A surface crowded with carboxylates is awkward to bind, because each one that gets covered must give up water and find other partners. The site considered here, on the bacterial lysine N-acyltransferase MbtK, mixes such acidic residues with tryptophans and tyrosines, so a binder has to accommodate both charge and flat rings. The structures and binding outcomes that follow all come from computation, and none has been measured.

The target sequence is: MTAIALRRLTRSDLPLLSGWLRLPHVARWWNEDAAPAAVEARYGPSIDGSDPTEVFLILHGGRPVGFLQRYAFGDEPDYRAELEPVVHVSATDHSLDYFVGEPDALRRGVASGAVMLAVADLWREQPEAEHVVVPVHADNLASRRVLERAGFRLVAEGELEPDNPSDDRRHVVFRIDRHATSSTSDRNGRIAL

The starting binder, a nanobody, is: EVQLVESGGGLVQPGGSLRLSCAASGFNFPAYYMYWVRQAPGKGLEWVSEISPSSSTIKYADSVEGRFTISRDNAKNTLYLQMNSLRPEDTAVYYCAKRPQFFGGGLGGLFSRGQGTLVTVSS

Predicted complex (target, then binder):
Amino acid sequence: MTAIALRRLTRSDLPLLSGWLRLPHVARWWNEDAAPAAVEARYGPSIDGSDPTEVFLILHGGRPVGFLQRYAFGDEPDYRAELEPVVHVSATDHSLDYFVGEPDALRRGVASGAVMLAVADLWREQPEAEHVVVPVHADNLASRRVLERAGFRLVAEGELEPDNPSDDRRHVVFRIDRHATSSTSDRNGRIAL
Amino acid sequence: EVQLVESGGGLVQPGGSLRLSCAASGFNFPAYYMYWVRQAPGKGLEWVSEISPSSSTIKYADSVEGRFTISRDNAKNTLYLQMNSLRPEDTAVYYCAKRPQFFGGGLGGLFSRGQGTLVTVSS
Repeated sequence: MTAIALRRLTRSDLPLLSGWLRLPHVARWWNEDAAPAAVEARYGPSIDGSDPTEVFLILHGGRPVGFLQRYAFGDEPDYRAELEPVVHVSATDHSLDYFVGEPDALRRGVASGAVMLAVADLWREQPEAEHVVVPVHADNLASRRVLERAGFRLVAEGELEPDNPSDDRRHVVFRIDRHATSSTSDRNGRIAL
Repeated sequence: EVQLVESGGGLVQPGGSLRLSCAASGFNFPAYYMYWVRQAPGKGLEWVSEISPSSSTIKYADSVEGRFTISRDNAKNTLYLQMNSLRPEDTAVYYCAKRPQFFGGGLGGLFSRGQGTLVTVSS
């Protein structure tokens, strides 16, 4: 079966990212300026390492098809503070955001596979990380299904500012927990699909 | 570390004009959506205008559309609000604010914002 992998974003990838940001299925939920200068300003620091947010391409059979970013809440104190009324997160908890850009890669399990890889890599790389916590707009059913398939469970709901200002404020919060000795959550997540 | 310094407020008569400026430092200003928000006496924060990093997307609250113009100069790390045809209900402290760069980013107390500049429109 076609492999899913993550590769660190480079500047040569930015024109592709800019193209994806203009696609309607990406732009619906990823409200970002697609102009080349804006994309460079947004992601260049993460490529260079001056912004600790890690940025990746999602590969499917070696072909770039999507984007994933991953970050610690300790590096995002404003976001952590916004989330506090809805769900508590620690400084070592992480979050991620993702999309599949290439239309022919949609609905093939690519996003769920990429999320699972990012979480598995996190557990290996950051021994103190206990949770990955992902807020999602309540109506973003595709992203909710991606997280459920990746083993996340719904842990909260509340009001947060939507990325797209035309949306209402309803959000749900998904979480996956590290399992050092138990397979119950991971096994239950895979079985309960 | 993040600093946003608003200026250009003052007392003006109805129908007058003011131009607000916001000098930004301590973050990568060209990468951020920027906002003007305001707080009238005894009221909560009200969103006024939004501008994208490249200025390709610009939005206004209904109450100011057609009268206010947001702009930015990324080379100078400066945000502007040109306010024309001012009305008494525009009286407020005006703040510039930056948006967090992640999904679920906040409004109100979650935006970094400056100390504000007072605009008084008095007949």

Numbering runs sequentially along each chain, with no antibody scheme. At the start, the binder's CDR1 loop rests near target Ala41, CDR2 offers serines to target Asp33, and CDR3 places Phe102 and Phe103 among the target's aromatic residues. Each trial makes one or more swaps in the current lead, the best design so far, and is judged against it.

Trial 1 is Arg99His + Leu107Phe, and the predicted interaction is weaker than that of the current lead. Binder Arg99 makes a salt bridge with target Asp163 and hydrogen-bonds to its backbone, while binder Leu107 lies against target Glu161. Histidine, shorter and mostly neutral, may fail to replace arginine, but the variant has no reliable pose and neither swap can be singled out. Both are dropped.

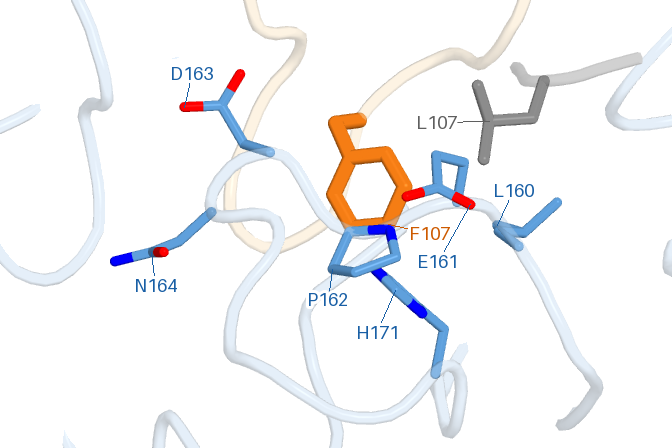
Leu107Phe is overlaid on the earlier pose near target Glu161, Pro162 and Asp163, with the old side chain gray, the new one orange and target residues blue. Throughout, dashed lines are the polar contacts of just the one model drawn; the text counts only contacts that most of the models share.

In trial 2, Arg99Trp + Gly106Pro is expected to weaken binding. Tryptophan removes the positive charge facing target Asp163. Binder Gly106 hydrogen-bonds through its backbone to target Glu82, and proline has no amide hydrogen to donate. Either change could matter, though the variant's placement is too uncertain to tell. The starting design stays.

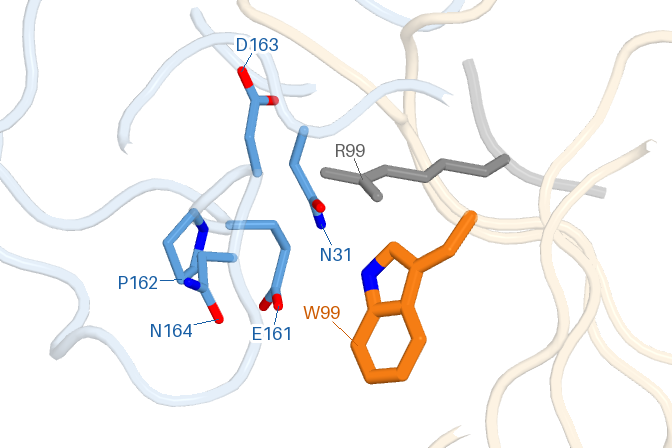
Arg99Trp is shown with target Asn31 and the stretch from Glu161 to Asn164.

For Ala31Leu, trial 3, the model expects binding to fall. The methyl group of binder Ala31, in CDR1, sits against Ala41 on a target helix. Leucine may be too bulky for so close an approach, although no dependable structure confirms a clash. Alanine is retained.

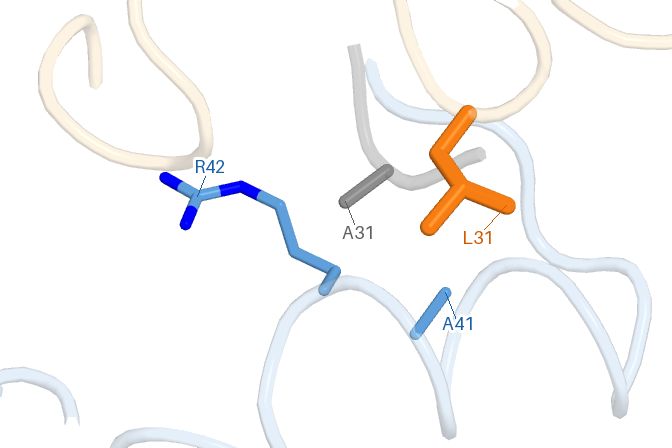
Ala31Leu is shown beside target Ala41 and Arg42.

Trial 4 brings Leu110Phe, which, from what the model says, likely enhances binding. In CDR3, Leu110 only grazes target Asp78, whereas phenylalanine settles against target Glu161, plausibly covering its nonpolar carbons. Nearby, binder Gly106 gains backbone hydrogen bonds with target Glu161 and Asp163, and binder Phe111 meets target Ala81. The binder's Arg99 loses its salt bridge, so a design can advance without it. The benefit may come from the loop seating differently, and this variant becomes the current lead.

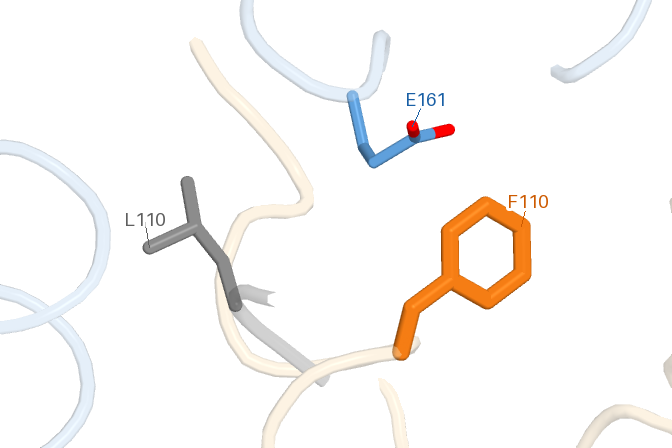
Leu110Phe is shown at target Glu161, with the old binder overlaid on the new pose.

In trial 5, Tyr33Leu sharply lowers predicted binding. Tyr33, in CDR1, lies against target Asn31 and Glu32 and hydrogen-bonds to the backbone of target Asn31 and Asp33. The variant cannot be placed with confidence, but leucine has neither the flat ring nor the hydroxyl, suggesting that hydrophobicity alone is insufficient here. The swap is discarded.

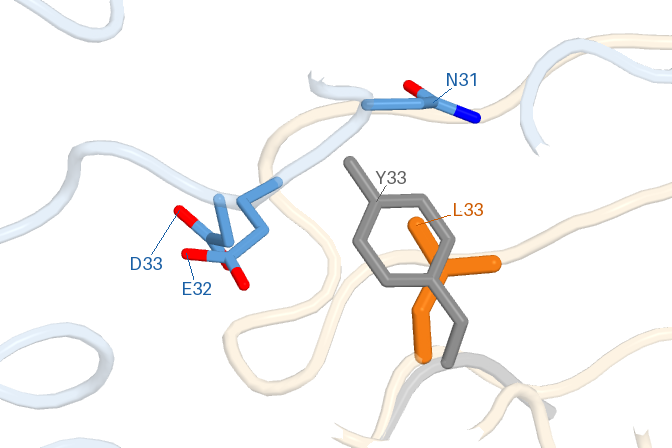
Tyr33Leu is shown with target Asn31, Glu32 and Asp33.

Carrying Phe103Tyr + Gly104Asp in trial 6, the binder forms a far weaker modelled interaction than the current lead does. Binder Phe103 nestles against target Trp29, Trp30 and Asp97, and the backbone of binder Gly104 hydrogen-bonds to target Asp163. The swaps could bury a hydroxyl and push a carboxylate toward other acids. With no trustworthy pose, both explanations remain inferences, and neither swap is kept.

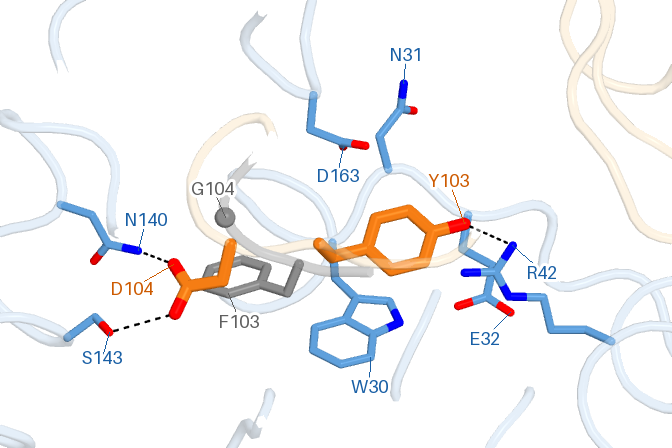
Phe103Tyr + Gly104Asp is shown among target residues including Trp30, Glu32, Ser143 and Asp163.

Trial 7, Ser54Val + Leu107Ala, is expected to weaken binding greatly. Ser54, in CDR2, hydrogen-bonds to target Asp33 through both backbone and side chain, and valine lacks the hydroxyl. Binder Leu107 now only brushes target Glu82 and Glu161, though it might support its own loop. The variant's geometry is unresolved, so the cost cannot be divided between the swaps. The current lead stands.

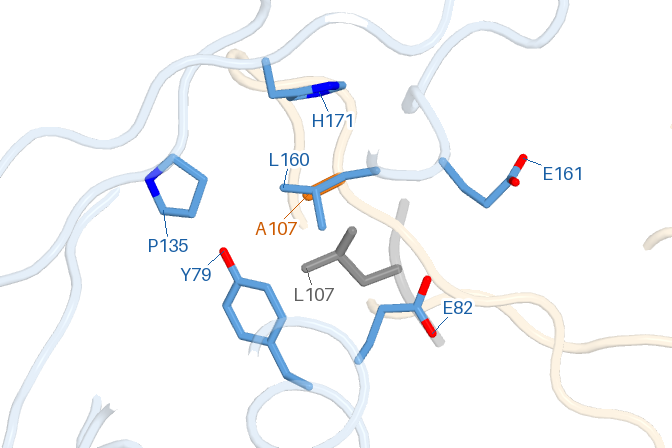
Leu107Ala is overlaid on the earlier pose near target Tyr79, Glu82, Leu160 and Glu161.

For Pro30Met + Ser52Pro, trial 8, the model expects binding to rise. Binder Pro30 scarcely reaches target Ala41, while the longer methionine rests on it. At binder position 52, proline keeps serine's contact with target Asp33 but gives up the hydrogen bond. Elsewhere, binder Glu50 gains a hydrogen bond to target Asn31, and binder Arg99 recovers its salt bridge. The gains apparently outweigh the further loss of hydrogen bonds from binder Ser56 and Gly106 to target Asp33 and Asp163, respectively, and of binder Phe103's contact with target Trp30. Both swaps join the current lead.

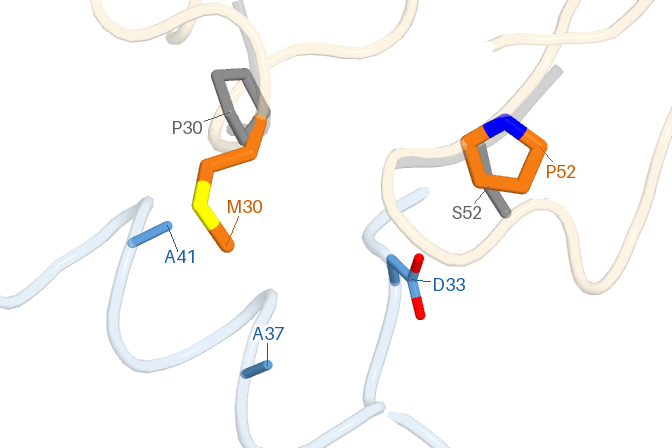
Pro30Met + Ser52Pro is shown with target Asp33, Ala37 and Ala41.

Trial 9 is Tyr33Asn + Pro53Asn, which the model says likely diminishes binding by a wide margin. Binder Tyr33 spans target Asn31 to Asp33, and binder Pro53 touches target Asp33 and Ala38. Asparagine can hydrogen-bond but lacks tyrosine's reach and proline's rigidity. No credible pose emerges, though the result fits the earlier cost of replacing this tyrosine. Both swaps are left behind.

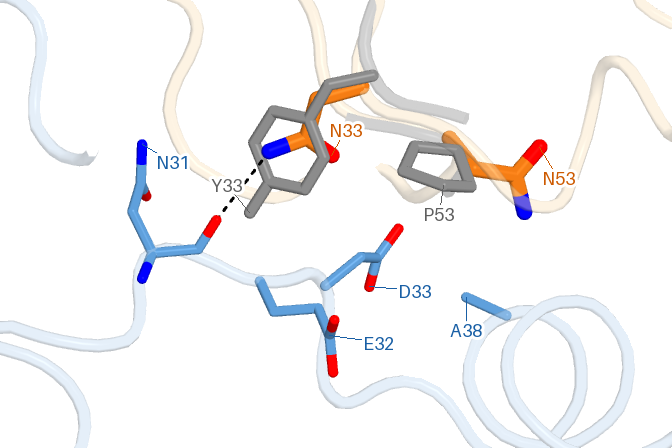
Tyr33Asn + Pro53Asn is shown with target Asn31, Glu32, Asp33 and Ala38.

In trial 10, Met30Pro lowers predicted binding. Methionine's contact with target Ala41 disappears, and the restored proline finds no consistent partner. This reversal isolates half of trial 8: binder Met30 contributes when Pro52 is present, perhaps through its reach or by freeing the CDR1 backbone. Methionine stays.

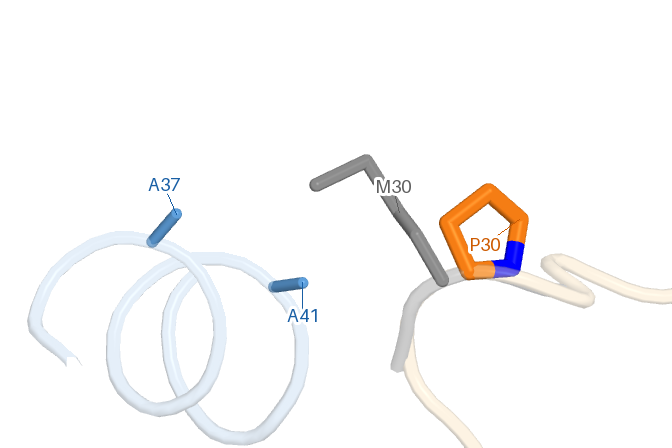
Met30Pro is shown near target Ala37 and Ala41.

With Pro52Ser + Gln101Arg in trial 11, the computed interaction is much weaker than that of the current lead. Binder Pro52 contacts target Asp33, while binder Gln101 lies along target Arg42 and hydrogen-bonds to it through the backbone. A second arginine there could cause repulsion, but the paired swaps and an uncertain pose leave this unproven. Neither is adopted.

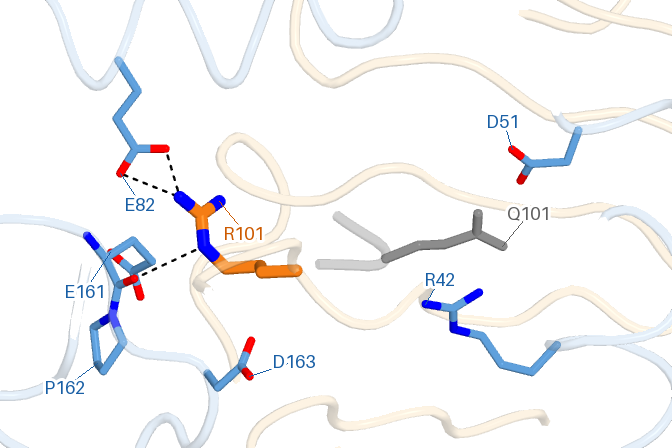
Gln101Arg is shown with target residues including Arg42, Asp51 and Asp163.

In trial 12, Pro53Thr + Phe102Val is expected to weaken binding severely. At binder position 53, threonine only skims target Asp33 and Ala38, where proline fits closely. At binder position 102, valine still reaches target Tyr71 and Glu76 but loses phenylalanine's contact with Tyr79. Binder Tyr33 also loses its bond to the backbone of target Asn31. Poorer packing seems to cost more than a new hydrogen bond from binder Gln101 to target Arg42 returns, and the current lead is unchanged.

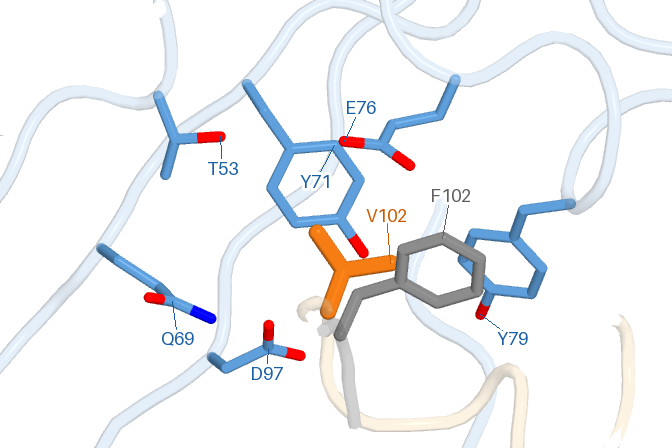
Phe102Val is shown among target residues including Tyr71, Glu76 and Tyr79.

For Pro52Ser + Leu107Pro, trial 13, the model expects binding to fall. Serine regains its hydrogen bond to target Asp33, and binder position 107 trades target Glu161 for Tyr79, Pro135, Leu160 and His171. Binder Tyr33 and Arg99 gain bonds to the target backbone, although Arg99 loses one to target Asn31. These mostly richer contacts do not explain the decline; proline might strain CDR3. The pair is set aside.

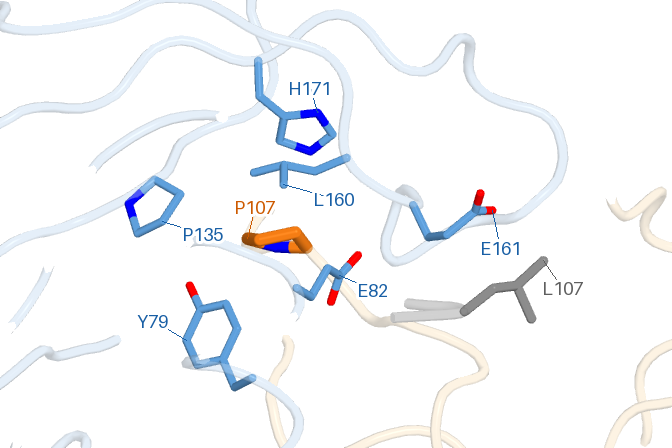
Leu107Pro is shown near target Tyr79, Pro135, Leu160 and His171, with the old binder overlaid on the new pose.

Trial 14, Ser112Tyr, likely has little effect on binding, according to the model. Both residues at this CDR3 position hydrogen-bond to target Asp78, and tyrosine also leans against it. Binder Phe103 gains contact with target Trp30, Asn31 and Glu32, while binder Leu107 leaves target Glu161. The changes may offset each other, and the current lead keeps serine.

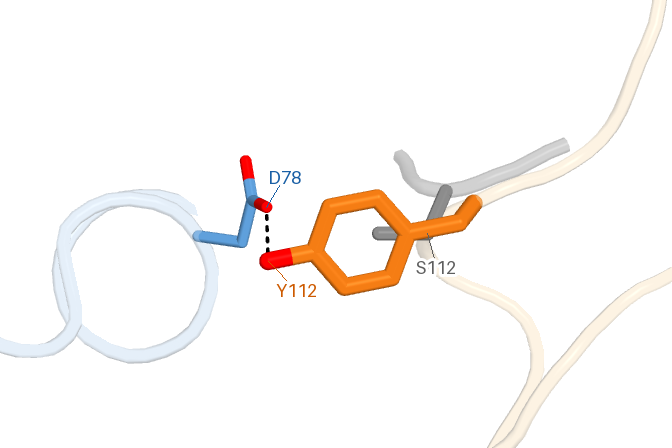
Ser112Tyr is shown beside target Asp78.

In trial 15, Gly104Gln + Leu107Phe raises predicted binding. Binder Gly104 has only marginal contact with target Tyr79 and Asp163, whereas glutamine reaches target Asp97 and Tyr98 and hydrogen-bonds to target Ser143. A neutral amide plausibly fills this space without adding charge beside an acid. Binder Phe107 extends leucine's contact with target Glu161 to Pro162 and Asp163, and forms a backbone-to-backbone hydrogen bond with Glu161. Leu107Phe also appears in the unfavorable pair of trial 1, and neither swap is tested alone, so credit belongs to the combination. Both are kept.

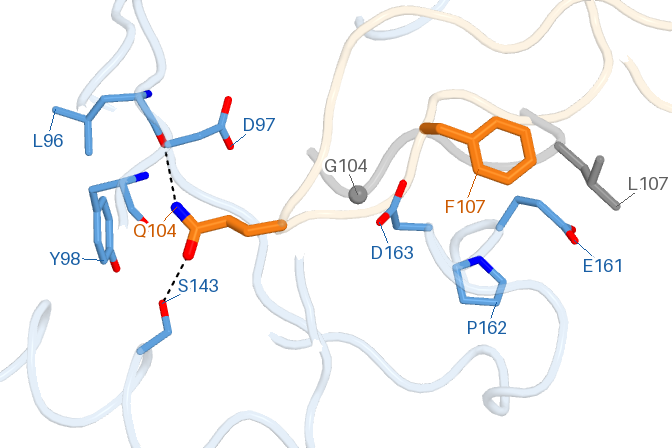
Gly104Gln + Leu107Phe is shown with target Asp97, Tyr98, Ser143 and Glu161 to Asp163, with the old binder overlaid on the new pose.

The best design overall carries Pro30Met + Ser52Pro + Gly104Gln + Leu107Phe + Leu110Phe. It is predicted to bind far better than the start, with moderate confidence in its modelled interface.

Its sequence is: EVQLVESGGGLVQPGGSLRLSCAASGFNFMAYYMYWVRQAPGKGLEWVSEIPPSSSTIKYADSVEGRFTISRDNAKNTLYLQMNSLRPEDTAVYYCAKRPQFFQGGFGGFFSRGQGTLVTVSS

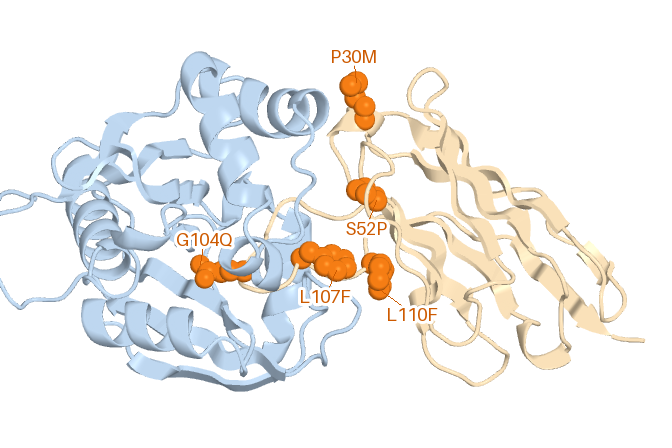
The whole final complex has the target in pale blue and the binder in pale orange, with side chains that differ from the start as orange spheres.

The predictions favor a binder whose CDR3 supplies broad aromatic surfaces: Phe102 against target Tyr71 and Tyr79, Phe103 against target Trp30, and Phe107 and Phe110 around target Glu161. Among these rings they favor polar partners, with Arg99 near target Asp163 and neutral glutamines at 101 and 104 facing target Arg42 and Ser143. The target loop from Asn31 to Asp33 is best served by the ring and hydroxyl of binder Tyr33, alongside prolines at 52 and 53 and a small hydrogen-bond donor at 54. Near target Ala41, binder position 31 prefers alanine to leucine, and position 30 prefers methionine to proline, although methionine's contact is not evident in the final model.

The clearest things to avoid in the binder are losing Tyr33 and enlarging Ala31. Paired swaps also caution, less directly, against replacing Arg99, shrinking Phe102, adding positive charge at 101 or negative charge at 104, and putting proline at 106 or 107. Across the site, the predictions favor close packing with compatible polar groups, and extra hydrogen bonds alone do not ensure a better design.